The target was an aldehyde-activating protein from Alphaproteobacteria, and the sequence used may represent only one domain of it. The binder was a minibinder of 63 residues, built around two helices. Every structure and every judgement of binding below was computed from predicted models; nothing was measured.

Target sequence: MTGGCACGSARWRVKAGTAMAALVACQCRQCNQMSSHLLAATSVAETGLTWTREETLTWFESSDFAERGFCRACGCNISWRLSDPDARETVALMAGSFDDQSGLRLERHIFVDYKPGYYAITDGLPQFPDSD

The site on the target combined several kinds of surface. Its strands offered a largely nonpolar face that included Val24, Cys26, Leu39, Ala41, Trp80, Leu82 and Ala92, with the polar Ser43, Ser63 and Thr90 among them. Phe65 and Phe111 lay in loops, Tyr114 in a helix. Charge was concentrated at one edge, where Asp84, Asp86 and Glu89 lay close to Arg88, while Arg29 and Gln30 sat in a separate helical stretch.

Starting design: KPIPPDEAMELMFLDAAIAALEEELEKVEKSSKKKGKKEDKLKKKLKKLLRIRKYIKRKLKKQ

Co-folded model of the target and the binder:
């Protein structure tokens, strides 16, 4: 699997056979602000992930234990990771960063209590008021 | 109402990290050759992540 930002300056590769979590949609207010809708992401085992281009890859400290990866040239959100490199077992990848999205399947919605009112969830997938 | 802290998004990703550690620890526990330092390191990492998750869940006020 491969992916990256819209401008191509931040790129990743995930080795075939790497463990990958289900795709989850977060409906919280911050995800809405950050992605201008919901945030859909998966996680992969860090050992299977390689950054093939890092020229514009930039890490924002989103909390005292985590950081978000984005492209400083085009602004695309790409990734999330723990700040402590020794604690990283997985790294999150935003669904929008995948070159080929045809194999991605949304499994559930979380933090639905915080969802904005301008749309409804009608896909029939499980909805959780907060985390499950 | 105030915007919830970043913890909501962080909890989604943290749960995936915890699941990965639990899986790795299970593999190590099945192998007697790997008991000792590796098992202890994984247990320490898992304990740290579980403490962070508990802290986040309390802040999210699940009542």
């Amino acid at each position: 699997m491969t992916g990256g930002c819209a401008c191509g300056s931040a790129r990743w590769r995930v080795k075939a056979g790497t463990a990958m979590a289900a795709l989850v949609a977060c409906q919280c207010r911050q995800c809405n602000q950050m992605s201008s809708h919901l945030l859909a992401a998966t996680s992969v085992a860090e050992t299977g992930l390689t950054w093939t281009r890092e020229e514009t890859l930039t890490w924002f400290e989103s909390s005292d234990f985590a950081e978000r990866g984005f492209c400083r040239a085009c602004g695309c959100n790409i990734s999330w990771r723990l700040s402590d490199p020794d604690a990283r077992e997985t790294v999150a990848l935003m669904a929008g960063s995948f070159d080929d999205q045809s194999g991605l399947r949304l499994e559930r919605h979380i933090f639905v209590d915080y969802k904005p009112g301008y749309y409804a969830i009608t896909d029939g997938l499980p909805q959780f008021p907060d985390s499950d | 109402k105030p915007i919830p802290p970043d913890e909501a998004m962080e909890l989604m990703f943290l749960d995936a990290a915890i699941a990965a550690l639990e899986e790795e620890l299970e593999k190590v526990e099945k192998s007697s050759k790997k008991k000792g330092k590796k098992e202890d390191k994984l247990k320490k990492k898992l304990k740290k992540l579980l403490r962070i998750r508990k802290y986040i869940k309390r802040k999210l006020k699940k009542q």

In the starting model, helix 1 of the binder supplied most of the nonpolar contacts, through Met9, Leu11, Met12 and Phe13, and its Glu10 hydrogen-bonded to target Ser62, Ser63 and Trp80. Helix 2 supplied Lys45 and Lys48, which faced the target's acidic edge, and Ile52 and Ile56, which rested on Phe65.

The first mutant carried Phe13Val and Leu21Phe, both in helix 1. Predicted binding was weaker, and the working design was kept. Phe13 had lain against target Ala41, Trp80, Ala92 and Met94, and Leu21 against Glu89. The mutant could not be placed with confidence, so its new contacts could not be read. Valine's smaller side chain may have filled the Trp80 region poorly, but the two changes were not separated.

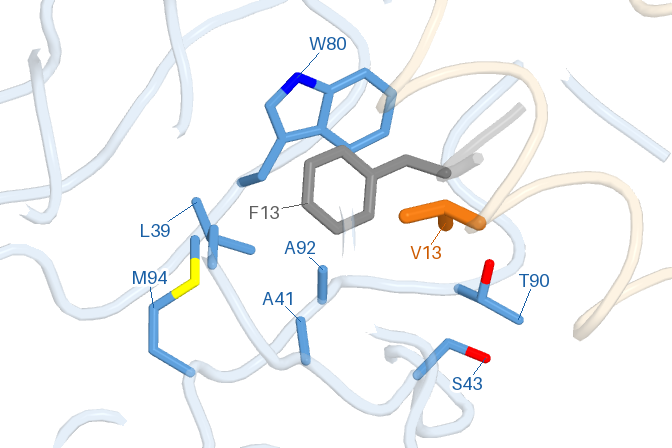
Phe13Val near target Leu39, Ala41, Ser43, Trp80, Thr90, Ala92 and Met94, with the old side chain in gray, the new one in orange and target residues in blue. The close-ups each come from a single predicted structure, whose polar contacts are dashed; only those that persist from model to model count as bonds in the text.

Lys62Thr, near the end of helix 2, left predicted binding essentially unchanged, and it was not carried forward. Neither the lysine nor the threonine held a steady contact with the target, which probably explains the indifference.

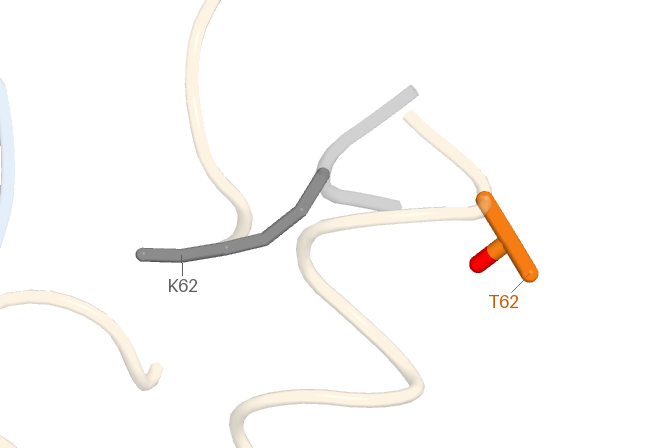
Lys62Thr, with the old binder laid onto the new pose and no target residue close enough to be drawn.

A mutant with four changes followed: Ile3Phe, Asp6Glu, Ala8Val and Phe13Met. It was predicted to bind more weakly, so the working design stood. Ile3 had touched target Arg29, Ala8 had met Cys28 and Phe111, Phe13 had covered the Trp80 region, and Asp6 had made only marginal contact. No trustworthy placement emerged for the mutant, and the contacts cannot show which change did the harm.

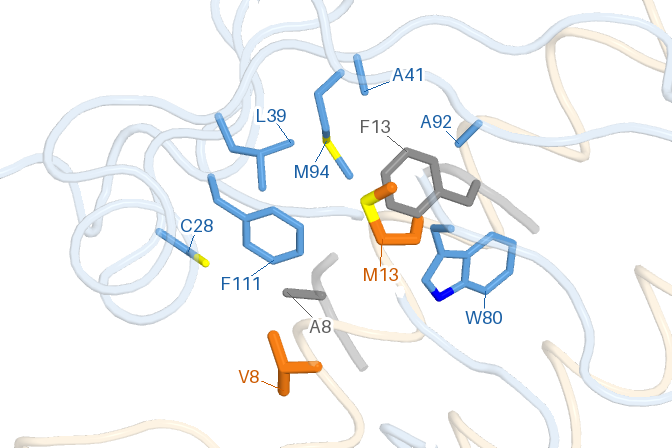
Phe13Met and Ala8Val near target Cys28, Leu39, Ala41, Trp80, Ala92, Met94 and Phe111.

The next mutant combined Pro4Ala, Leu11Pro, Leu60Phe and Lys62Glu. Weaker predicted binding was again the result, and none of the four was retained. Pro4 had rested on target Tyr114, Leu11 on Phe111 and Ser131, and Leu60 on Phe111. The replacement contacts were too uncertain to interpret. Proline commonly disrupts helices, so Leu11Pro is a plausible culprit, though not an isolated one.

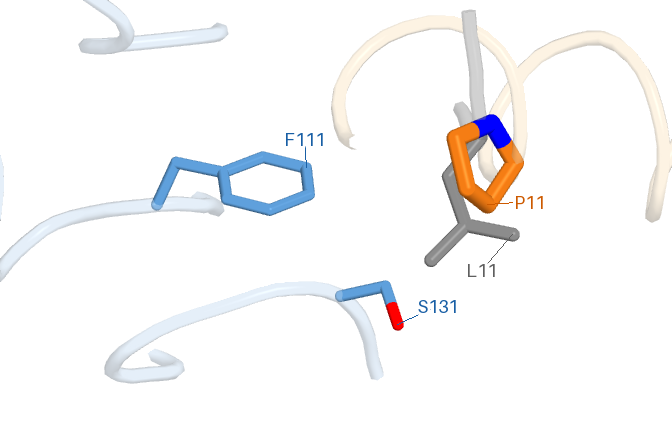
Leu11Pro near target Phe111 and Ser131.

Glu10Asp, Lys45Arg, Lys48Arg and Lys62Gln were then made together. Predicted binding was about the same, and the working design did not change. Asp10 kept hydrogen bonds to target Ser63 and Trp80 but lost the one to Ser62 and the contact with Phe65. Arg45 still hydrogen-bonded to the backbone of Asp86 and paired with Glu89, and Arg48 still paired with Asp84. The positive charges were conserved, which may be why so little moved.

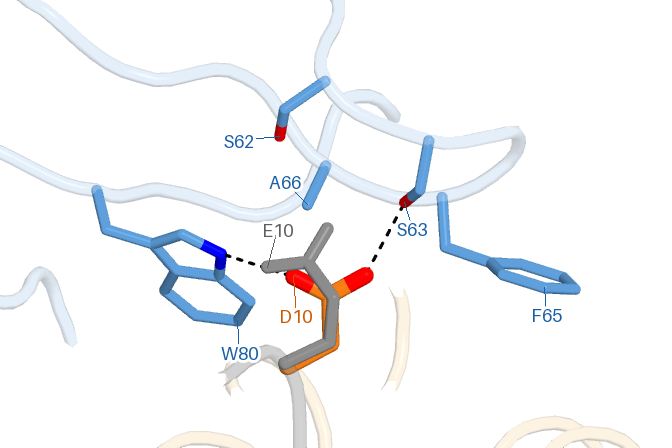
Glu10Asp near target Ser62, Ser63, Phe65, Ala66 and Trp80.

Ala17Asn was a single change in the middle of helix 1. Predicted binding was much stronger, and Asn17 was carried into the working design. Ala17 had made only slight contact with target Thr90. Asn17 lay against Leu82 and Thr90, and its side chain hydrogen-bonded to Thr90 and to the backbone of Glu89 and Thr90. A polar side chain could apparently use hydrogen-bonding groups that alanine left unanswered.

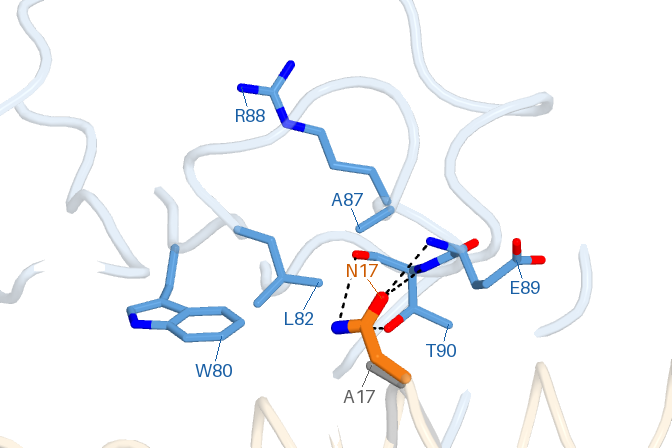
Ala17Asn near target Trp80, Leu82, Ala87, Arg88, Glu89 and Thr90.

In the following mutant, Leu11Phe in helix 1 was paired with Ile52Val in helix 2. Predicted binding was weaker, and both changes were dropped. Residue 11 still met target Ser131 and residue 52 still met Phe65, so the listed contacts do not explain the loss.

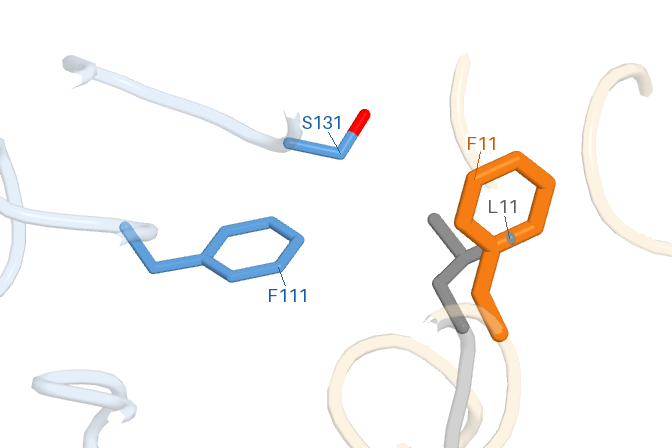
Leu11Phe near target Phe111 and Ser131.

Lys57Glu, a charge reversal in helix 2, made no clear difference to predicted binding, and Lys57 stayed. The lysine's hydrogen bond to target Ser131 disappeared, and the glutamate found no steady partner. Elsewhere, Met12 lost its contact with Cys26, and the binder's Glu24 came near Glu89, a pairing of like charges. The hydrogen bond to Ser131 probably contributed little.

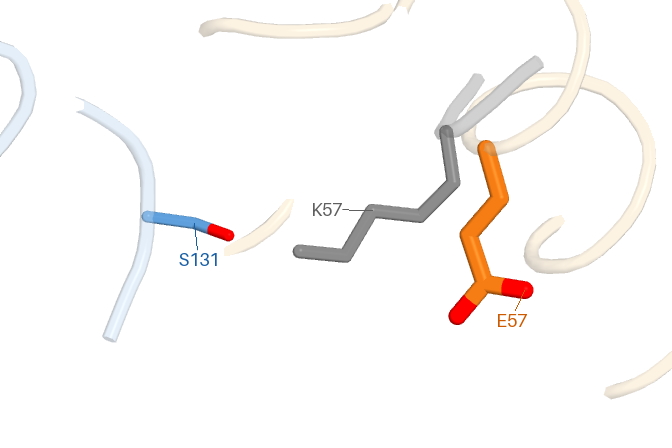
Lys57Glu near target Ser131.

Four changes in helix 1 came next: Glu10Ala, Leu14Phe, Asp15Gln and Ala16Asn. Predicted binding was much weaker, and the working design was left alone. Glu10 had hydrogen-bonded to target Ser62, Ser63 and Trp80, bonds that alanine's side chain cannot make. Leu14 and Ala16 had made only light contact, and Asp15 had sat near the like-charged Asp132. The mutant's pose was not dependable, and the blame cannot be divided among the four.

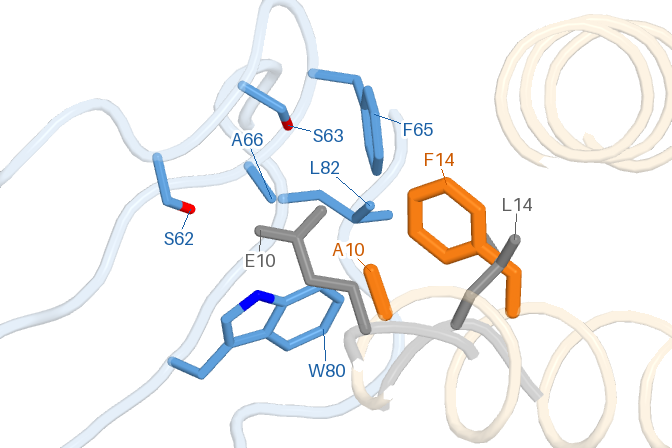
Glu10Ala and Leu14Phe near target Ser62, Ser63, Phe65, Ala66, Trp80 and Leu82.

Position 10 changed again in a mutant carrying Glu10Lys and Leu11Phe. This one, too, was predicted to bind much more weakly, and neither change was adopted. Glu10 had held its hydrogen bonds to target Ser62, Ser63 and Trp80, while Leu11 had touched Ser131. Reversing the charge at position 10 may have cost those bonds, but the model gave no reliable view of the new side chains, and Leu11Phe was present as well.

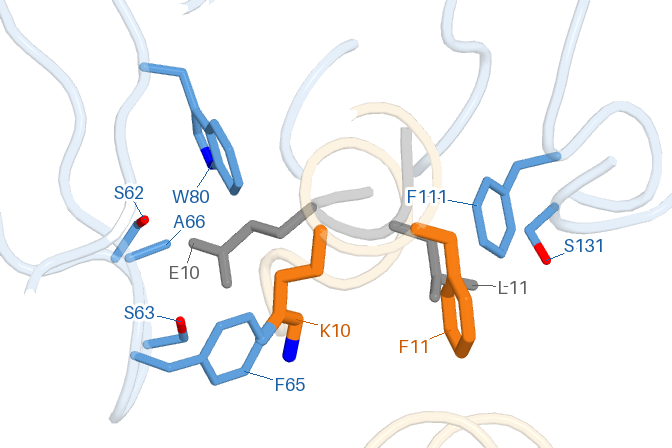
Glu10Lys and Leu11Phe near target Ser62, Ser63, Phe65, Ala66, Trp80, Phe111 and Ser131.

Pro4Leu, in the loop before helix 1, gave predicted binding on a par with the working design, which kept Pro4. The backbone hydrogen bond from residue 4 to target Gln30 survived. Leu4 still met Tyr114 and added contacts with Cys28 and Phe111, while the packing against Gln30 was lost. One nonpolar side chain seems to have substituted adequately for another.

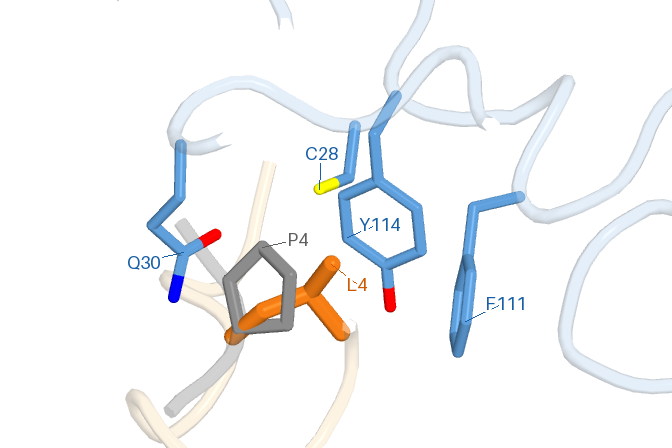
Pro4Leu near target Cys28, Gln30, Phe111 and Tyr114.

Asp6Asn, at the start of helix 1, also left predicted binding much as it was, and it was not kept. Asp6 had only grazed target Gln30 and Ser62, whereas Asn6 settled against Gln30. At the same time Met12 lost Cys26, and Glu24 again approached the like-charged Glu89. The lost charge at position 6 appeared to matter little here.

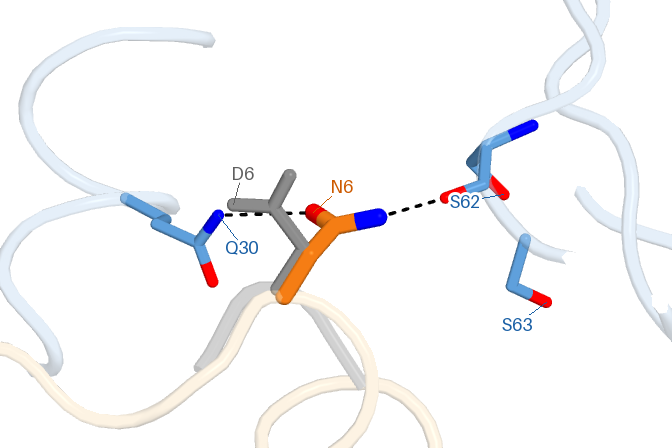
Asp6Asn near target Gln30, Ser62 and Ser63.

Phe13His and Asn17Gln formed the next mutant. Its predicted binding was weaker, and Phe13 and Asn17 both remained. His13 kept contact with target Trp80 and Ala92 but lost Ala41. Gln17 retained its packing on Leu82 and Thr90 and its hydrogen bonds to Thr90, yet lost the one to the backbone of Glu89. New contacts from Ala8 to Cys28 and from Lys45 to Ala87 did not compensate. Histidine is more polar than phenylalanine, perhaps a poor match for this nonpolar patch.

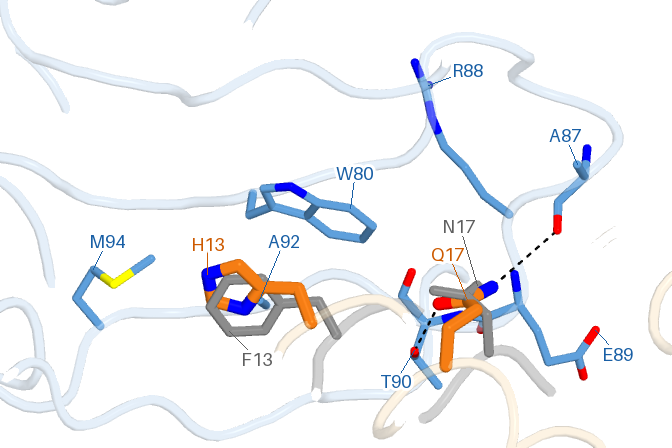
Asn17Gln and Phe13His near target Trp80, Ala87, Arg88, Glu89, Thr90, Ala92 and Met94.

Ala8Gly and Glu10Asp, both in helix 1, were combined in one mutant. Predicted binding was stronger, and both changes entered the working design. Gly8 made only faint contact with target Cys26, Cys28 and Phe111, where Ala8 had rested on Phe111. Asp10 kept Phe65 and the hydrogen bond to Trp80 but gave up those to Ser62 and Ser63. Since contacts were lost rather than gained, they do not account for the improvement, nor do they show which change produced it.

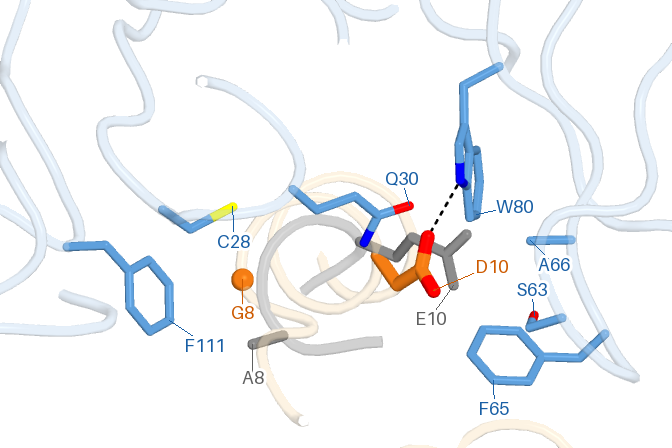
Glu10Asp and Ala8Gly near target Cys28, Gln30, Ser63, Phe65, Ala66, Trp80 and Phe111.

Asp6Ser was tried together with Lys45Arg. The pair was predicted to bind more weakly, and the working design was unchanged. Asp6 had touched target Arg29 and Tyr114 and made a backbone hydrogen bond to Gln30; Ser6 merely rested on Gln30. Arg45 reproduced the lysine's hydrogen bond to the backbone of Asp86 and its salt bridge with Glu89. The visible losses were therefore at position 6, possibly because serine is smaller and uncharged.

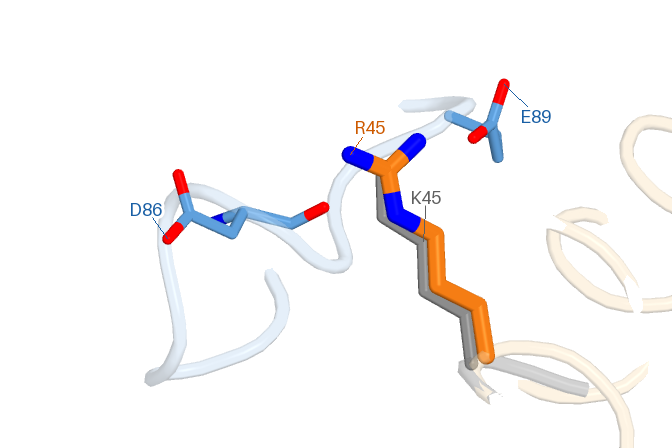
Lys45Arg near target Asp86 and Glu89.

Lys45Arg appeared again, this time beside Glu7Tyr. Predicted binding was weaker, and neither change was taken up. Tyr7 gained contact with target Phe65, where Glu7 had only skimmed Gln30, and Asp10 regained a hydrogen bond to Ser63. Against that, Met9 lost Met34, and Asn17 lost a hydrogen bond to the backbone of Thr90. Arg45 kept both of the lysine's interactions. The contacts point to no single cause.

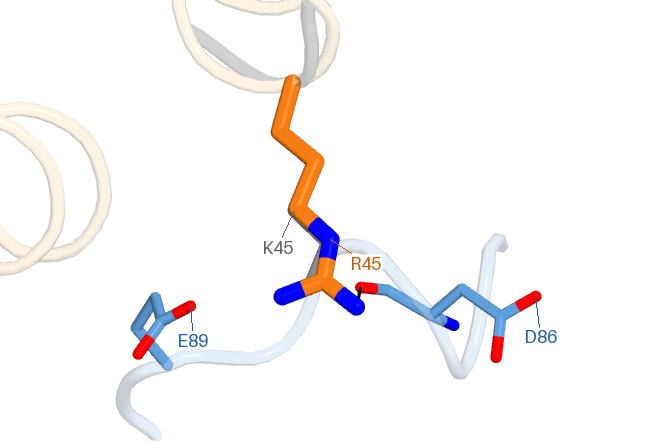
Lys45Arg near target Asp86 and Glu89.

The next mutant held Pro2Leu and Pro5Gly in the leading loop, Leu21Thr in helix 1 and Lys45Arg in helix 2. Predicted binding was stronger, and all four changes were carried forward. Gly5 formed a backbone-to-backbone hydrogen bond with target Arg29 that Pro5 had not made. Arg45 kept its bonds to Asp86 and Glu89 and also lay against Ala87, Arg88 and Glu89. Leu2 had no steady contact, and Thr21 only brushed Glu89. Some contacts were lost from Asn17, Leu49 and Leu60. Glycine's flexibility may have helped the loop, but the four changes were never separated.

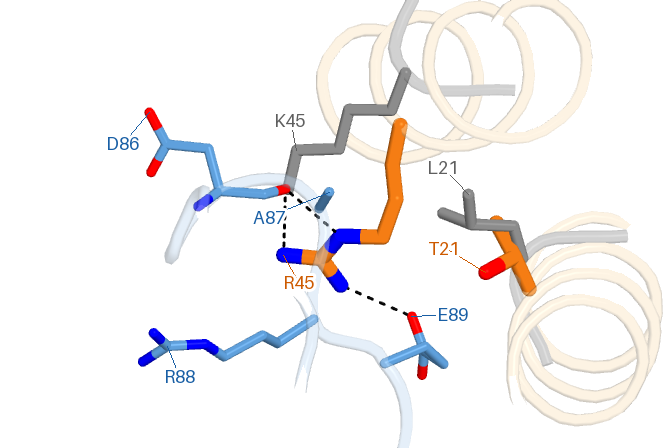
Lys45Arg and Leu21Thr near target Asp86, Ala87, Arg88 and Glu89.

Lys48Arg, alone in helix 2, produced no real shift in predicted binding, and Lys48 was retained. Both side chains formed a salt bridge with target Asp84, and the arginine also packed against it. Equal charge probably made the two nearly interchangeable.

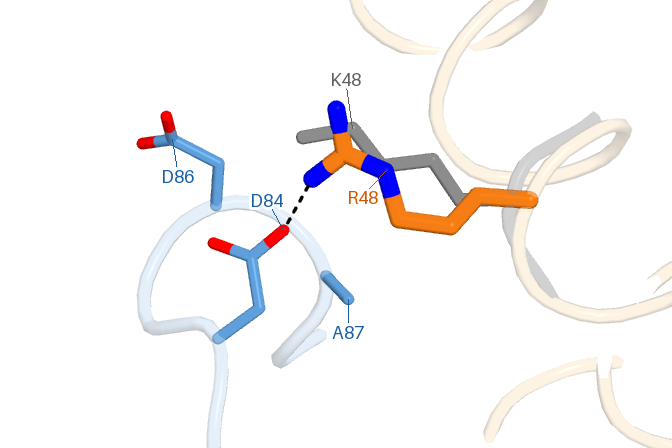
Lys48Arg near target Asp84, Asp86 and Ala87.

The last mutant joined Phe13Met to Glu24Tyr, both in helix 1. Predicted binding was weaker, and the working design stood. Met13 touched target Ser43, Trp80, Thr90, Val91 and Ala92, but not Ala41. Tyr24 removed the like-charge approach to Glu89 and made only slight contact there. Met9 lost Met34 and Asp10 lost Phe65, while Asp6 gained a salt bridge with Arg29. Methionine's lack of an aromatic ring may have counted against it, although Glu24Tyr was not tested apart.

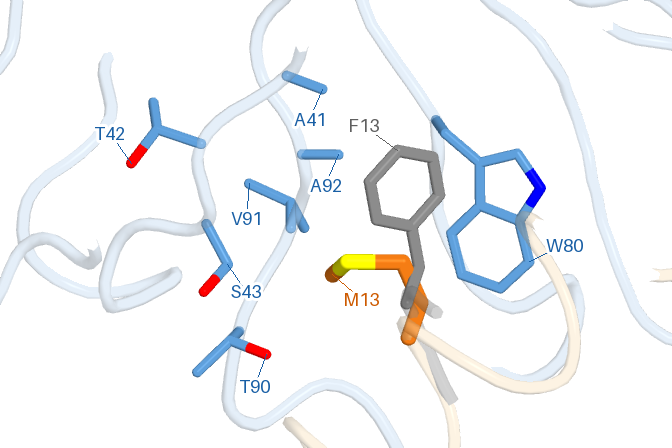
Phe13Met near target Ala41, Thr42, Ser43, Trp80, Thr90, Val91 and Ala92.

Final design: KLIPGDEGMDLMFLDANIAATEEELEKVEKSSKKKGKKEDKLKKRLKKLLRIRKYIKRKLKKQ

The best design overall was thus the one carrying Pro2Leu, Pro5Gly, Ala8Gly, Glu10Asp, Ala17Asn, Leu21Thr and Lys45Arg. Its predicted binding was much stronger than that of the starting design, and its modelled interface was confident.

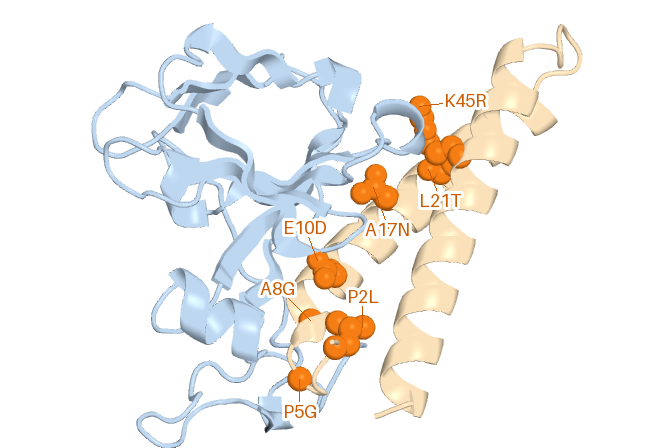
The whole final complex, with the target in pale blue, the binder in pale orange and the side chains that differ from the start as orange spheres.

For this target, the predictions favored a binder whose first helix met the nonpolar strands and whose second helix met the acidic edge. The clearest lesson was at position 17, where asparagine alone brought a large predicted gain by hydrogen-bonding around Glu89 and Thr90; glutamine kept most of those bonds, but was tried only alongside Phe13His. Position 13 favored phenylalanine against Ala41, Trp80 and Ala92, since mutants with valine, methionine or histidine there were all predicted to be weaker, though always with other changes present. Met9 and Met12 supplied further nonpolar contact in the final model but were never varied. Position 10 appeared to suit a short acidic side chain near Trp80, while alanine and lysine accompanied large predicted losses in combined mutants. Positions 45 and 48 called for positive charge opposite Asp86, Glu89 and Asp84, with lysine and arginine nearly equivalent at 48 and the preference at 45 unresolved. Ile52 and Ile56 offered nonpolar cover for Phe65. The predictions advised against phenylalanine or proline at position 11, with the caution that neither was tested alone, and gave little reason to spend effort on position 62, which did not reach the target.